# Swapping side chains on a minibinder for a Rhodococcus protein

The target is an integration host factor-like helix-two turn-helix domain-containing protein from Rhodococcus.

Target sequence: MARARMLQQLKASQIGVRDVLDAADRDEILARIKVVDLMKSLPGVGPVGAQRLLDGIGIDSARRLGGLRARQRQQLIDATTYPIQWRKKFR

Starting minibinder: MEEYKKRLEEYEEYGARKGAMSLEEQYKFLKDLNHEIDERADELDASEEDPEENEKEIAMADELNQQIGESLKRVHALMDAQQ

The two are predicted to dock like this:
């Protein structure tokens, strides 16, 4: 239930990607979320957009949140901090 | 990481040219290369042998994956233009 609740909060813009990544550091269920599924939960991002976002920053879509290297984590946060800019690009 | 760099350079010089590879072939090549580089970087990150050299190699891997990301954006734009 924590997985679904957090992803719903992300879809509703109540929390950000950094919030989910921080929670995943402390929760193995959240750590097993695939990064592509996290991207699909962003407001305005569909399956095609999620894949293109990850392609553009060089992160494998099958990678799980707990398996992100530090630079990958920061790349993901940076790419999703300004949703207006990427929302146009990844619809 | 030098071998991966050479493979990417050959793609950019020859494979990315019009008619040399289909856009689908380019996408698969870039994704496969990204995956191989990422796996190597994970191996280096887990290794306790020579951490300073491994950190340099991981930085090179991340730079190559960033370049691959830019090439993938170009491939996506070309795919969109064909519709």
């Amino acid at each position: 239930m924590a997985r679904a609740r957090m992803l719903q909060q992300l879809k509703a813009s109540q929390i950000g990607v950094r919030d989910v990544l921080d929670a995943a550091d402390r929760d193995e269920i959240l750590a097993r979320i695939k990064v592509v599924d996290l991207m699909k939960s962003l407001p305005g991002v569909g399956p095609v957009g999620a894949q293109r976002l990850l392609d553009g920053i060089g992160i494998d879509s099958a990678r799980r949140l707990g398996g992100l290297r530090a630079r990958q984590r920061q790349q993901l946060i940076d790419a999703t901090t300004y949703p207006i800019q990427w929302r146009k690009k990844f619809r | 990481m030098e071998e991966y760099k050479k493979r990417l350079e050959e793609y950019e010089e020859y494979g990315a040219r019009k008619g040399a590879m289909s856009l689908e072939e380019q996408y698969k090549f870039l994704k496969d290369l990204n995956h191989e580089i990422d796996e190597r970087a994970d191996e280096l990150d887990a290794s306790e042998e020579d951490p300073e050299e491994n950190e340099k190699e991981i930085a090179m891997a991340d730079e190559l994956n960033q370049q691959i990301g830019e090439s993938l954006k170009r491939v996506h734009a070309l795919m969109d233009a064909q519709q």

Every structure and binding effect described here is predicted by computer rather than measured.

## 1. K73Y/D80Q

Q: With the starting design as the reference, what does K73Y/D80Q do on binder helix 3?

A: It brings a large predicted loss. In the reference, binder Lys73 rests against target Gly56, and binder Asp80 forms a salt bridge with target Arg52. The variant cannot be placed reliably on the target, so its contacts offer no explanation.

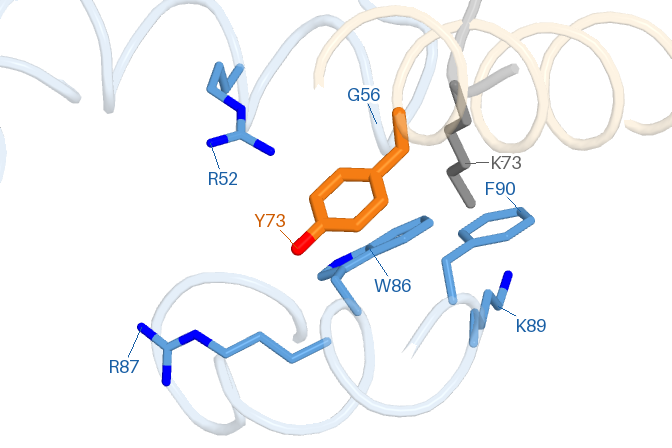
K73Y, with the old side chain in gray, the new one in orange, and target residues including Arg52 and Gly56 in blue. These views use one predicted model apiece and draw its polar contacts as dashes; the text goes by what most predictions agree on, which may be fewer bonds.

## 2. K31Y

Q: How does K31Y, on binder helix 2, compare?

A: It ranks about level, and the reference stays. Binder Lys31 lies against target Asp55 and pairs with its charge, whereas tyrosine hydrogen-bonds to target Ser61. One polar contact may make up for the other.

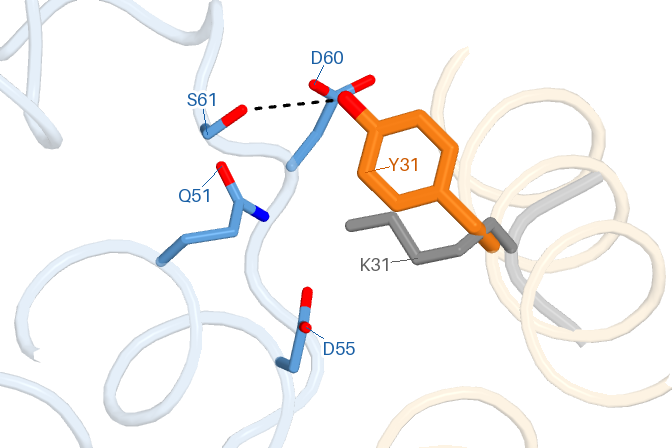
K31Y beside target Gln51, Asp55, Asp60 and Ser61.

## 3. Y27R/D62S

Q: What happens with Y27R/D62S, which alters helices 2 and 3?

A: The variant is predicted to bind far more weakly. Binder Tyr27 packs against target Asp55 and hydrogen-bonds to it, but arginine finds no lasting partner despite its complementary charge. Binder Asp62 bridges to target Arg69 and leans on target Arg71, while serine only grazes Arg71. Either loss could matter.

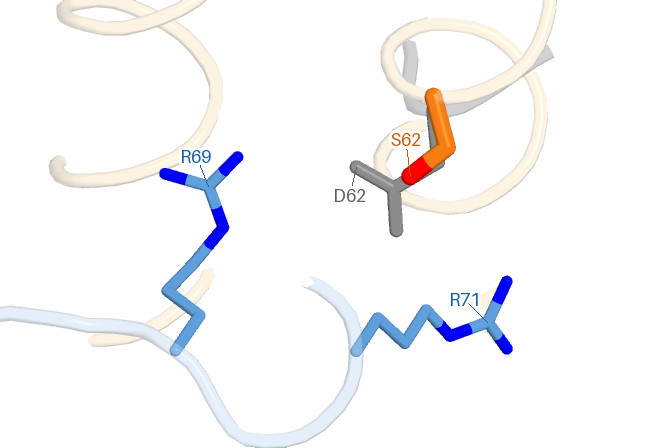
D62S with target Arg69 and Arg71.

## 4. D42W/I58Q

Q: Where does D42W/I58Q land?

A: It comes out behind in the prediction. Binder Asp42 forms salt bridges with target Arg63 and Arg69. Tryptophan instead lies against both and hydrogen-bonds to the backbone of target Gly67, while binder position 58 remains peripheral. New salt bridges appear elsewhere, but perhaps cannot replace those of Asp42. The two swaps are not separated here.

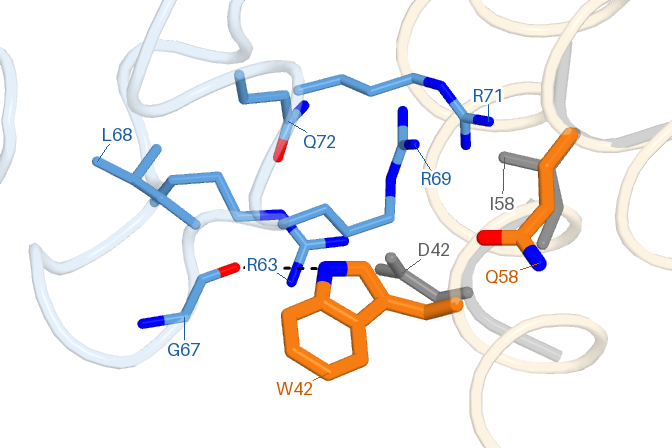
D42W/I58Q among target residues including Arg63, Gly67, Arg69 and Arg71.

## 5. Y27K/D42L

Q: What comes of Y27K/D42L, both on helix 2?

A: This pair underperforms badly in silico, and no dependable bound arrangement emerges. The swaps remove the binder ring that meets target Asp55 and the acid that pairs with target Arg63 and Arg69. Both are plausible causes.

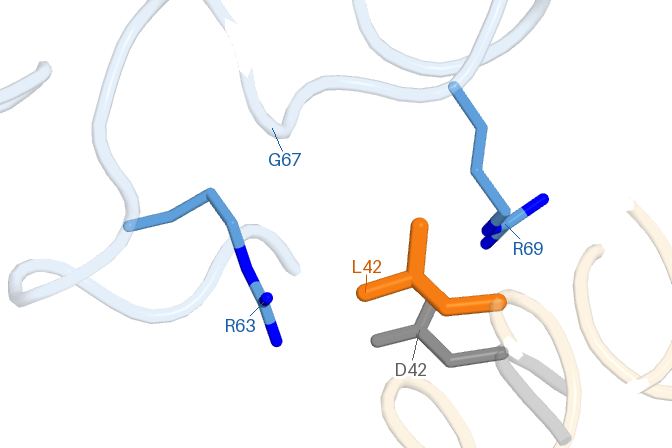
D42L near target Arg63, Gly67 and Arg69.

## 6. I58Q/H76Y

Q: How does helix 3 respond to I58Q/H76Y?

A: The variant ranks lower. Like the histidine it replaces, binder Tyr76 touches target Arg52 and hydrogen-bonds to target Asp55, while binder Gln58 hardly reaches the target. Packing is lost at binder Tyr27, Asn34 and Asp45, which suggests that helix 2 sits less snugly. Neither swap can be singled out.

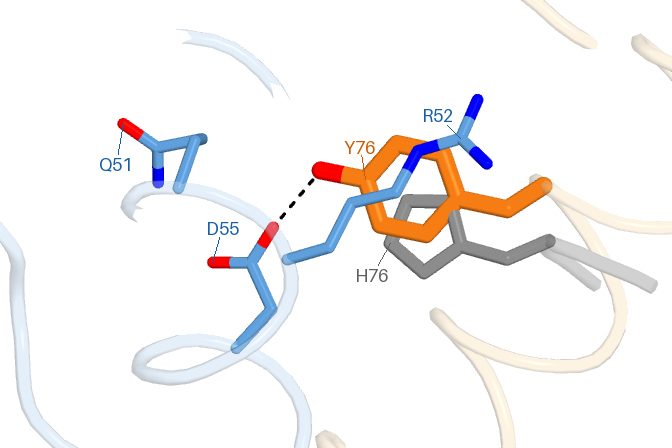
H76Y alongside target Gln51, Arg52 and Asp55.

## 7. D38T/L72F

Q: What is the effect of D38T/L72F, on helices 2 and 3?

A: It outperforms the starting design in silico and becomes the reference. Binder Asp38 has salt bridges to target Arg63 and Arg69 and a hydrogen bond to target Gln72. Threonine trades these for packing against target Asp60 and Arg63. Binder Phe72 rests on target Asp55, as leucine does, and binder His35, Ile58 and Asn65 gain packing while Asn34 and Asp45 lose some.

A neutral side chain may be more comfortable than an acid beside target Asp60, or the larger ring may seat helix 3 better. The credit belongs to the pair.

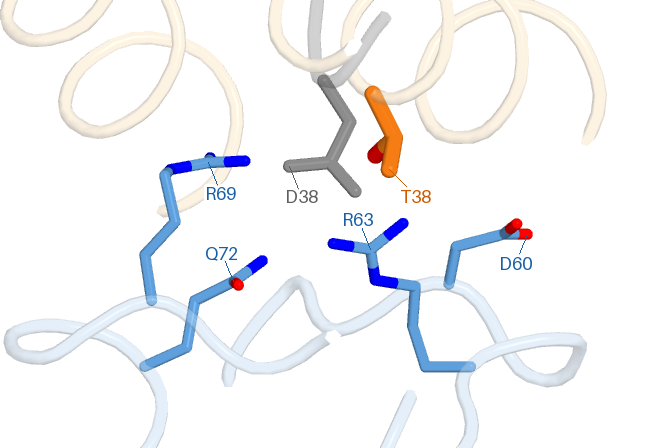
D38T with target Asp60, Arg63, Arg69 and Gln72.

## 8. E63K

Q: What does the charge reversal E63K do on helix 3?

A: The prediction hardly moves, and the swap is not kept. Binder Glu63 only brushes target Arg71, and lysine makes no consistent contact. The position is probably too peripheral for its charge to count.

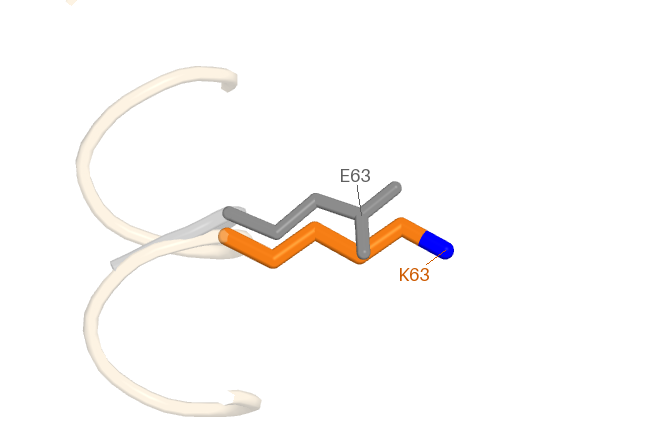
E63K, with no target residue near enough to draw.

## 9. N65T

Q: How does N65T, also on helix 3, fare?

A: It is predicted to bind much more tightly, and joins D38T/L72F in the new reference. Binder Thr65 keeps asparagine's packing against target Gly58 and adds a hydrogen bond to target Arg71.

The surroundings shift too. Binder Asp62 moves its salt bridge from target Arg69 to Arg71, binder Asp45 picks up Arg69, and binder Asn34 settles against Gly58 again, although binder Thr38 loses touch with target Arg63. Compact, branched threonine seems to fit this loop while letting each of those acids pair with its own arginine.

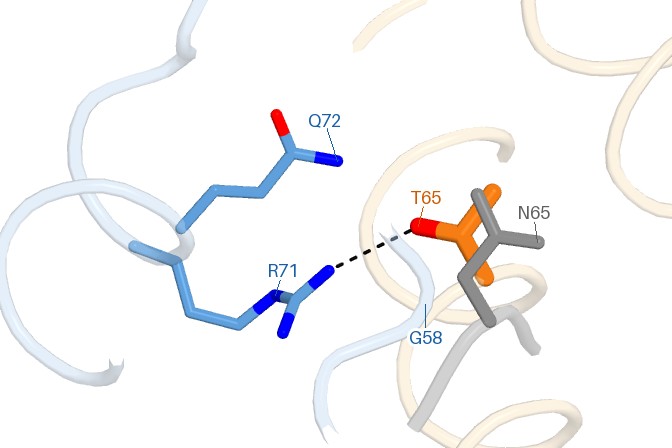
N65T next to target Gly58, Arg71 and Gln72.

## 10. D80E

Q: Does lengthening an acid with D80E make a difference?

A: The result is roughly a predicted tie, so the reference stands. Near the end of binder helix 3, either acid forms the salt bridge with target Arg52. The long, flexible arginine can presumably accommodate both lengths.

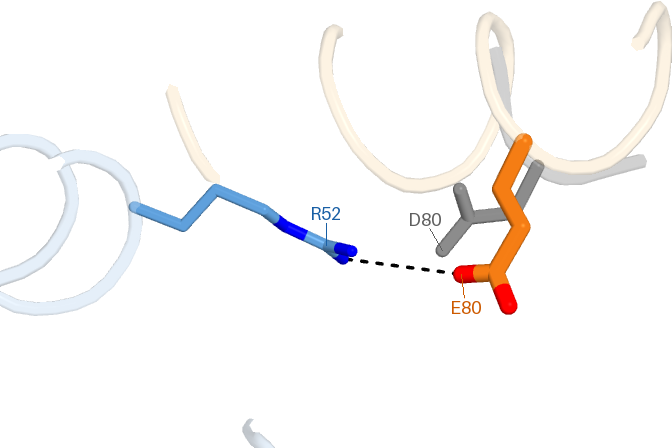
D80E and target Arg52.

## 11. H76F/D80S

Q: What about H76F/D80S, at the same end of the helix?

A: This is a predicted loss. Binder Phe76 still packs against target Arg52 and Asp55 but cannot make histidine's hydrogen bond to Asp55. Binder Ser80 gives up the salt bridge to Arg52, and binder Tyr27 and Ile58 lose packing. This charged patch appears to favor polar partners, though each swap's share is unknown.

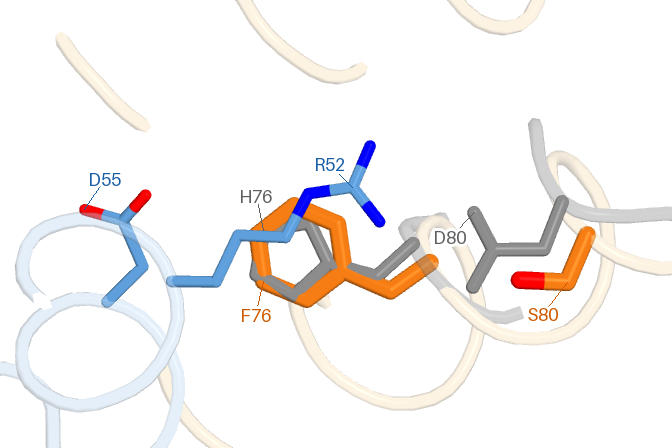
H76F/D80S opposite target Arg52 and Asp55.

## 12. K31Y

Q: How does K31Y behave on the current reference?

A: Again it comes out about even in the prediction and is left behind. Here binder Lys31 both bridges to target Asp55 and hydrogen-bonds to target Ser61. Tyrosine keeps the bond to Ser61 and packs against it, so this salt bridge looks replaceable.

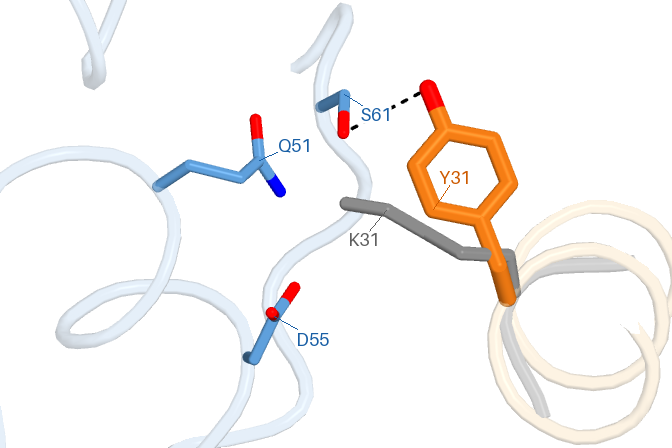
K31Y with target Gln51, Asp55 and Ser61.

## 13. K73L

Q: What follows when K73L removes a charge from helix 3?

A: Predicted binding is essentially unchanged, and lysine stays. Both binder side chains rest on target Gly56. Glycine has no side chain to pair with, so lysine probably contributes through its hydrocarbon stem, which leucine can mimic.

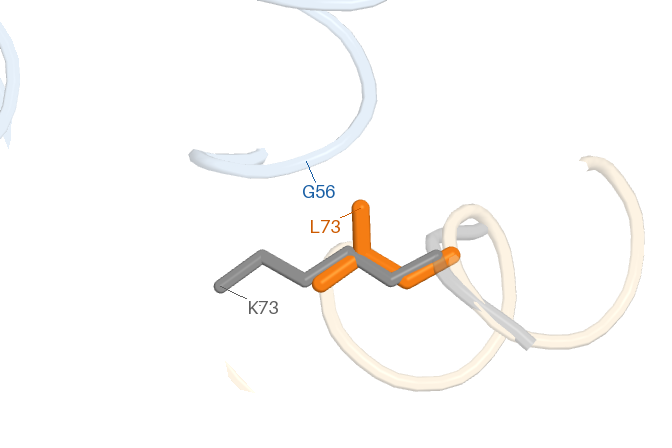
K73L beside target Gly56.

## 14. I58Y

Q: What does an aromatic ring do early in helix 3, with I58Y?

A: The variant underperforms the reference in silico. Binder Ile58 packs against target Arg69, whereas tyrosine, although larger, only skims it. The branched aliphatic shape may simply fit better along the arginine.

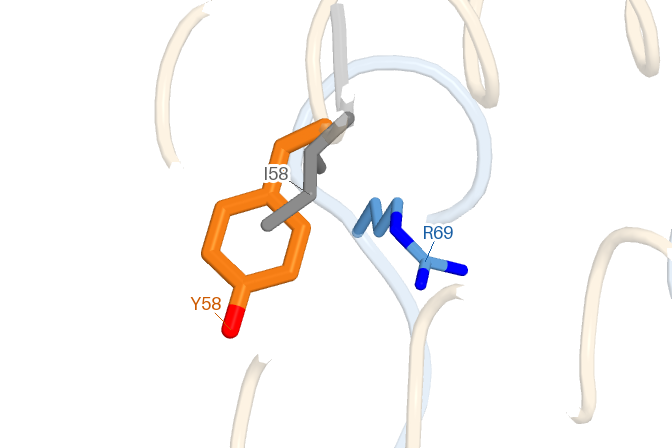
I58Y near target Arg69.

## 15. D62L

Q: How does D62L, a swap from acidic to hydrophobic, turn out?

A: It is predicted to bind more weakly. Binder Asp62 lies against target Arg71 and forms a salt bridge with it, while leucine contacts target Arg69 and Gln72 instead. Binder Gln66 gains a hydrogen bond to target Gln75, but binder Asn34 loses its packing on target Gly58. The missing charge is a likely cause in such an arginine-rich region.

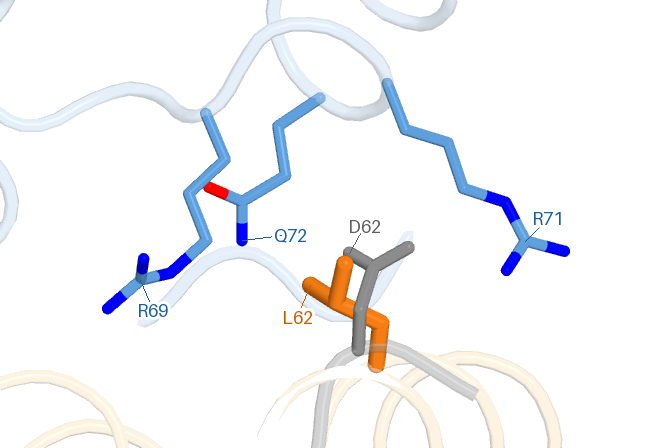
D62L among target Arg69, Arg71 and Gln72.

## 16. F72K

Q: What happens when F72K puts a positive charge on helix 3?

A: It ranks about the same, and phenylalanine is retained. Binder Lys72 keeps the packing against target Asp55 and adds a salt bridge to it. Meanwhile, binder Lys31 loses its bonds to target Asp55 and Ser61, and binder His76 loses packing on Asp55. The new bridge seems merely to displace an existing one.

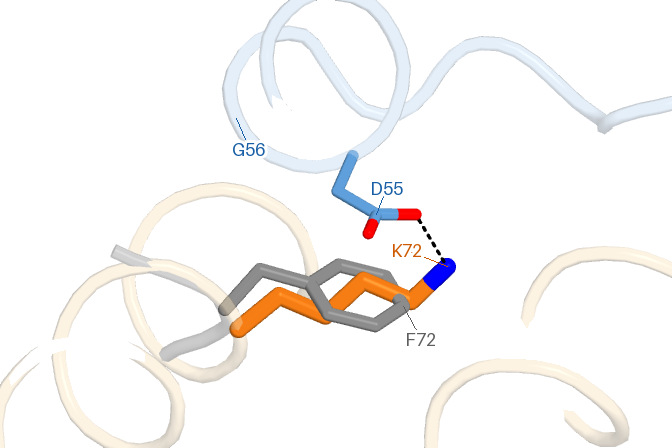
F72K with target Asp55 and Gly56.

## 17. G69H

Q: What does adding a side chain in the middle of helix 3, with G69H, do?

A: The variant comes out far behind in the prediction, with no trustworthy placement on the target. Binder Gly69 sits just within reach of the target stretch from Asp55 to Gly58. There is probably no room for a histidine ring where the two chains approach so closely.

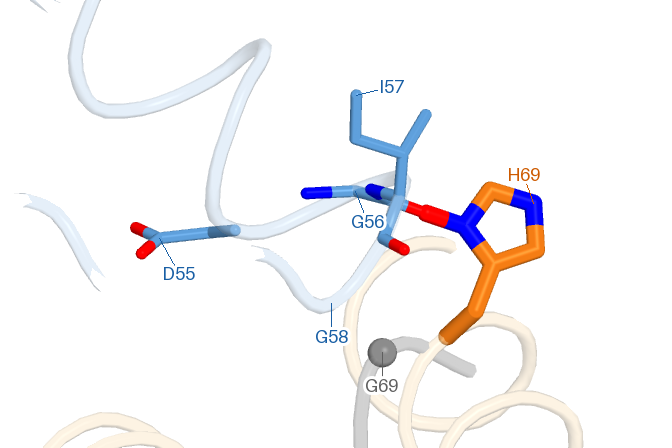
G69H facing target Asp55, Gly56, Ile57 and Gly58.

## What this target wants from a binder

The best design is variant 9, which carries D38T/N65T/L72F. It ranks far higher than the starting design, and its interface is predicted with confidence.

Final sequence: MEEYKKRLEEYEEYGARKGAMSLEEQYKFLKDLNHEITERADELDASEEDPEENEKEIAMADELTQQIGESFKRVHALMDAQQ

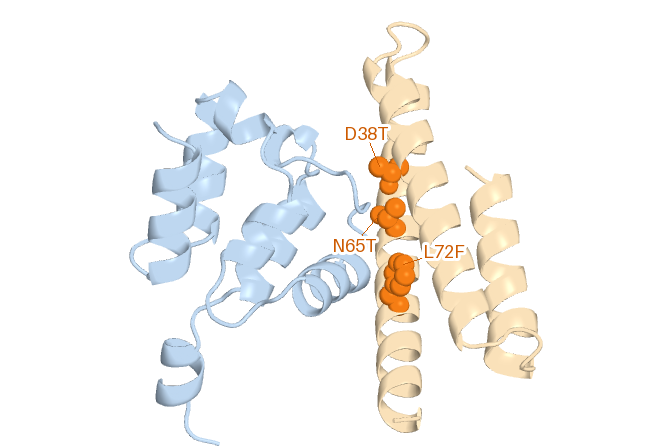
The final complex, with the target in pale blue, the binder in pale orange, and the side chains of D38T/N65T/L72F as orange spheres.

The predictions favor acids facing the target's arginines. Binder Asp42 pairs with target Arg63 and Arg69, binder Asp45 with Arg69, and binder Asp62 with Arg71, while either aspartate or glutamate at binder position 80 serves target Arg52. Isoleucine at binder position 58 adds packing against Arg69.

Along the target loop that holds Gly58 and Asp60, they favor compact, neutral side chains. Binder Thr65 has the clearest support, since it brings a large predicted gain as a single swap. Binder Thr38 is supported only together with Phe72, and binder Gly69 is probably best left small. Binder Asn34 and His35 hydrogen-bond to this loop, though no variant tests them.

Around target Asp55, the predictions favor rings that can also hydrogen-bond, namely binder Tyr27 and His76, although that evidence comes from paired swaps and the variant with Tyr76 ranks lower. Nearby binder positions are more forgiving: 31 accepts lysine or tyrosine, 72 phenylalanine or lysine, and 73 lysine or leucine.

The predictions argue against bulk at binder position 69, tyrosine at 58, and variants that strip the acids from 42, 62 or 80. They also favor judging each new contact by what happens around it, because a salt bridge gained at one position can cost a neighbor its own.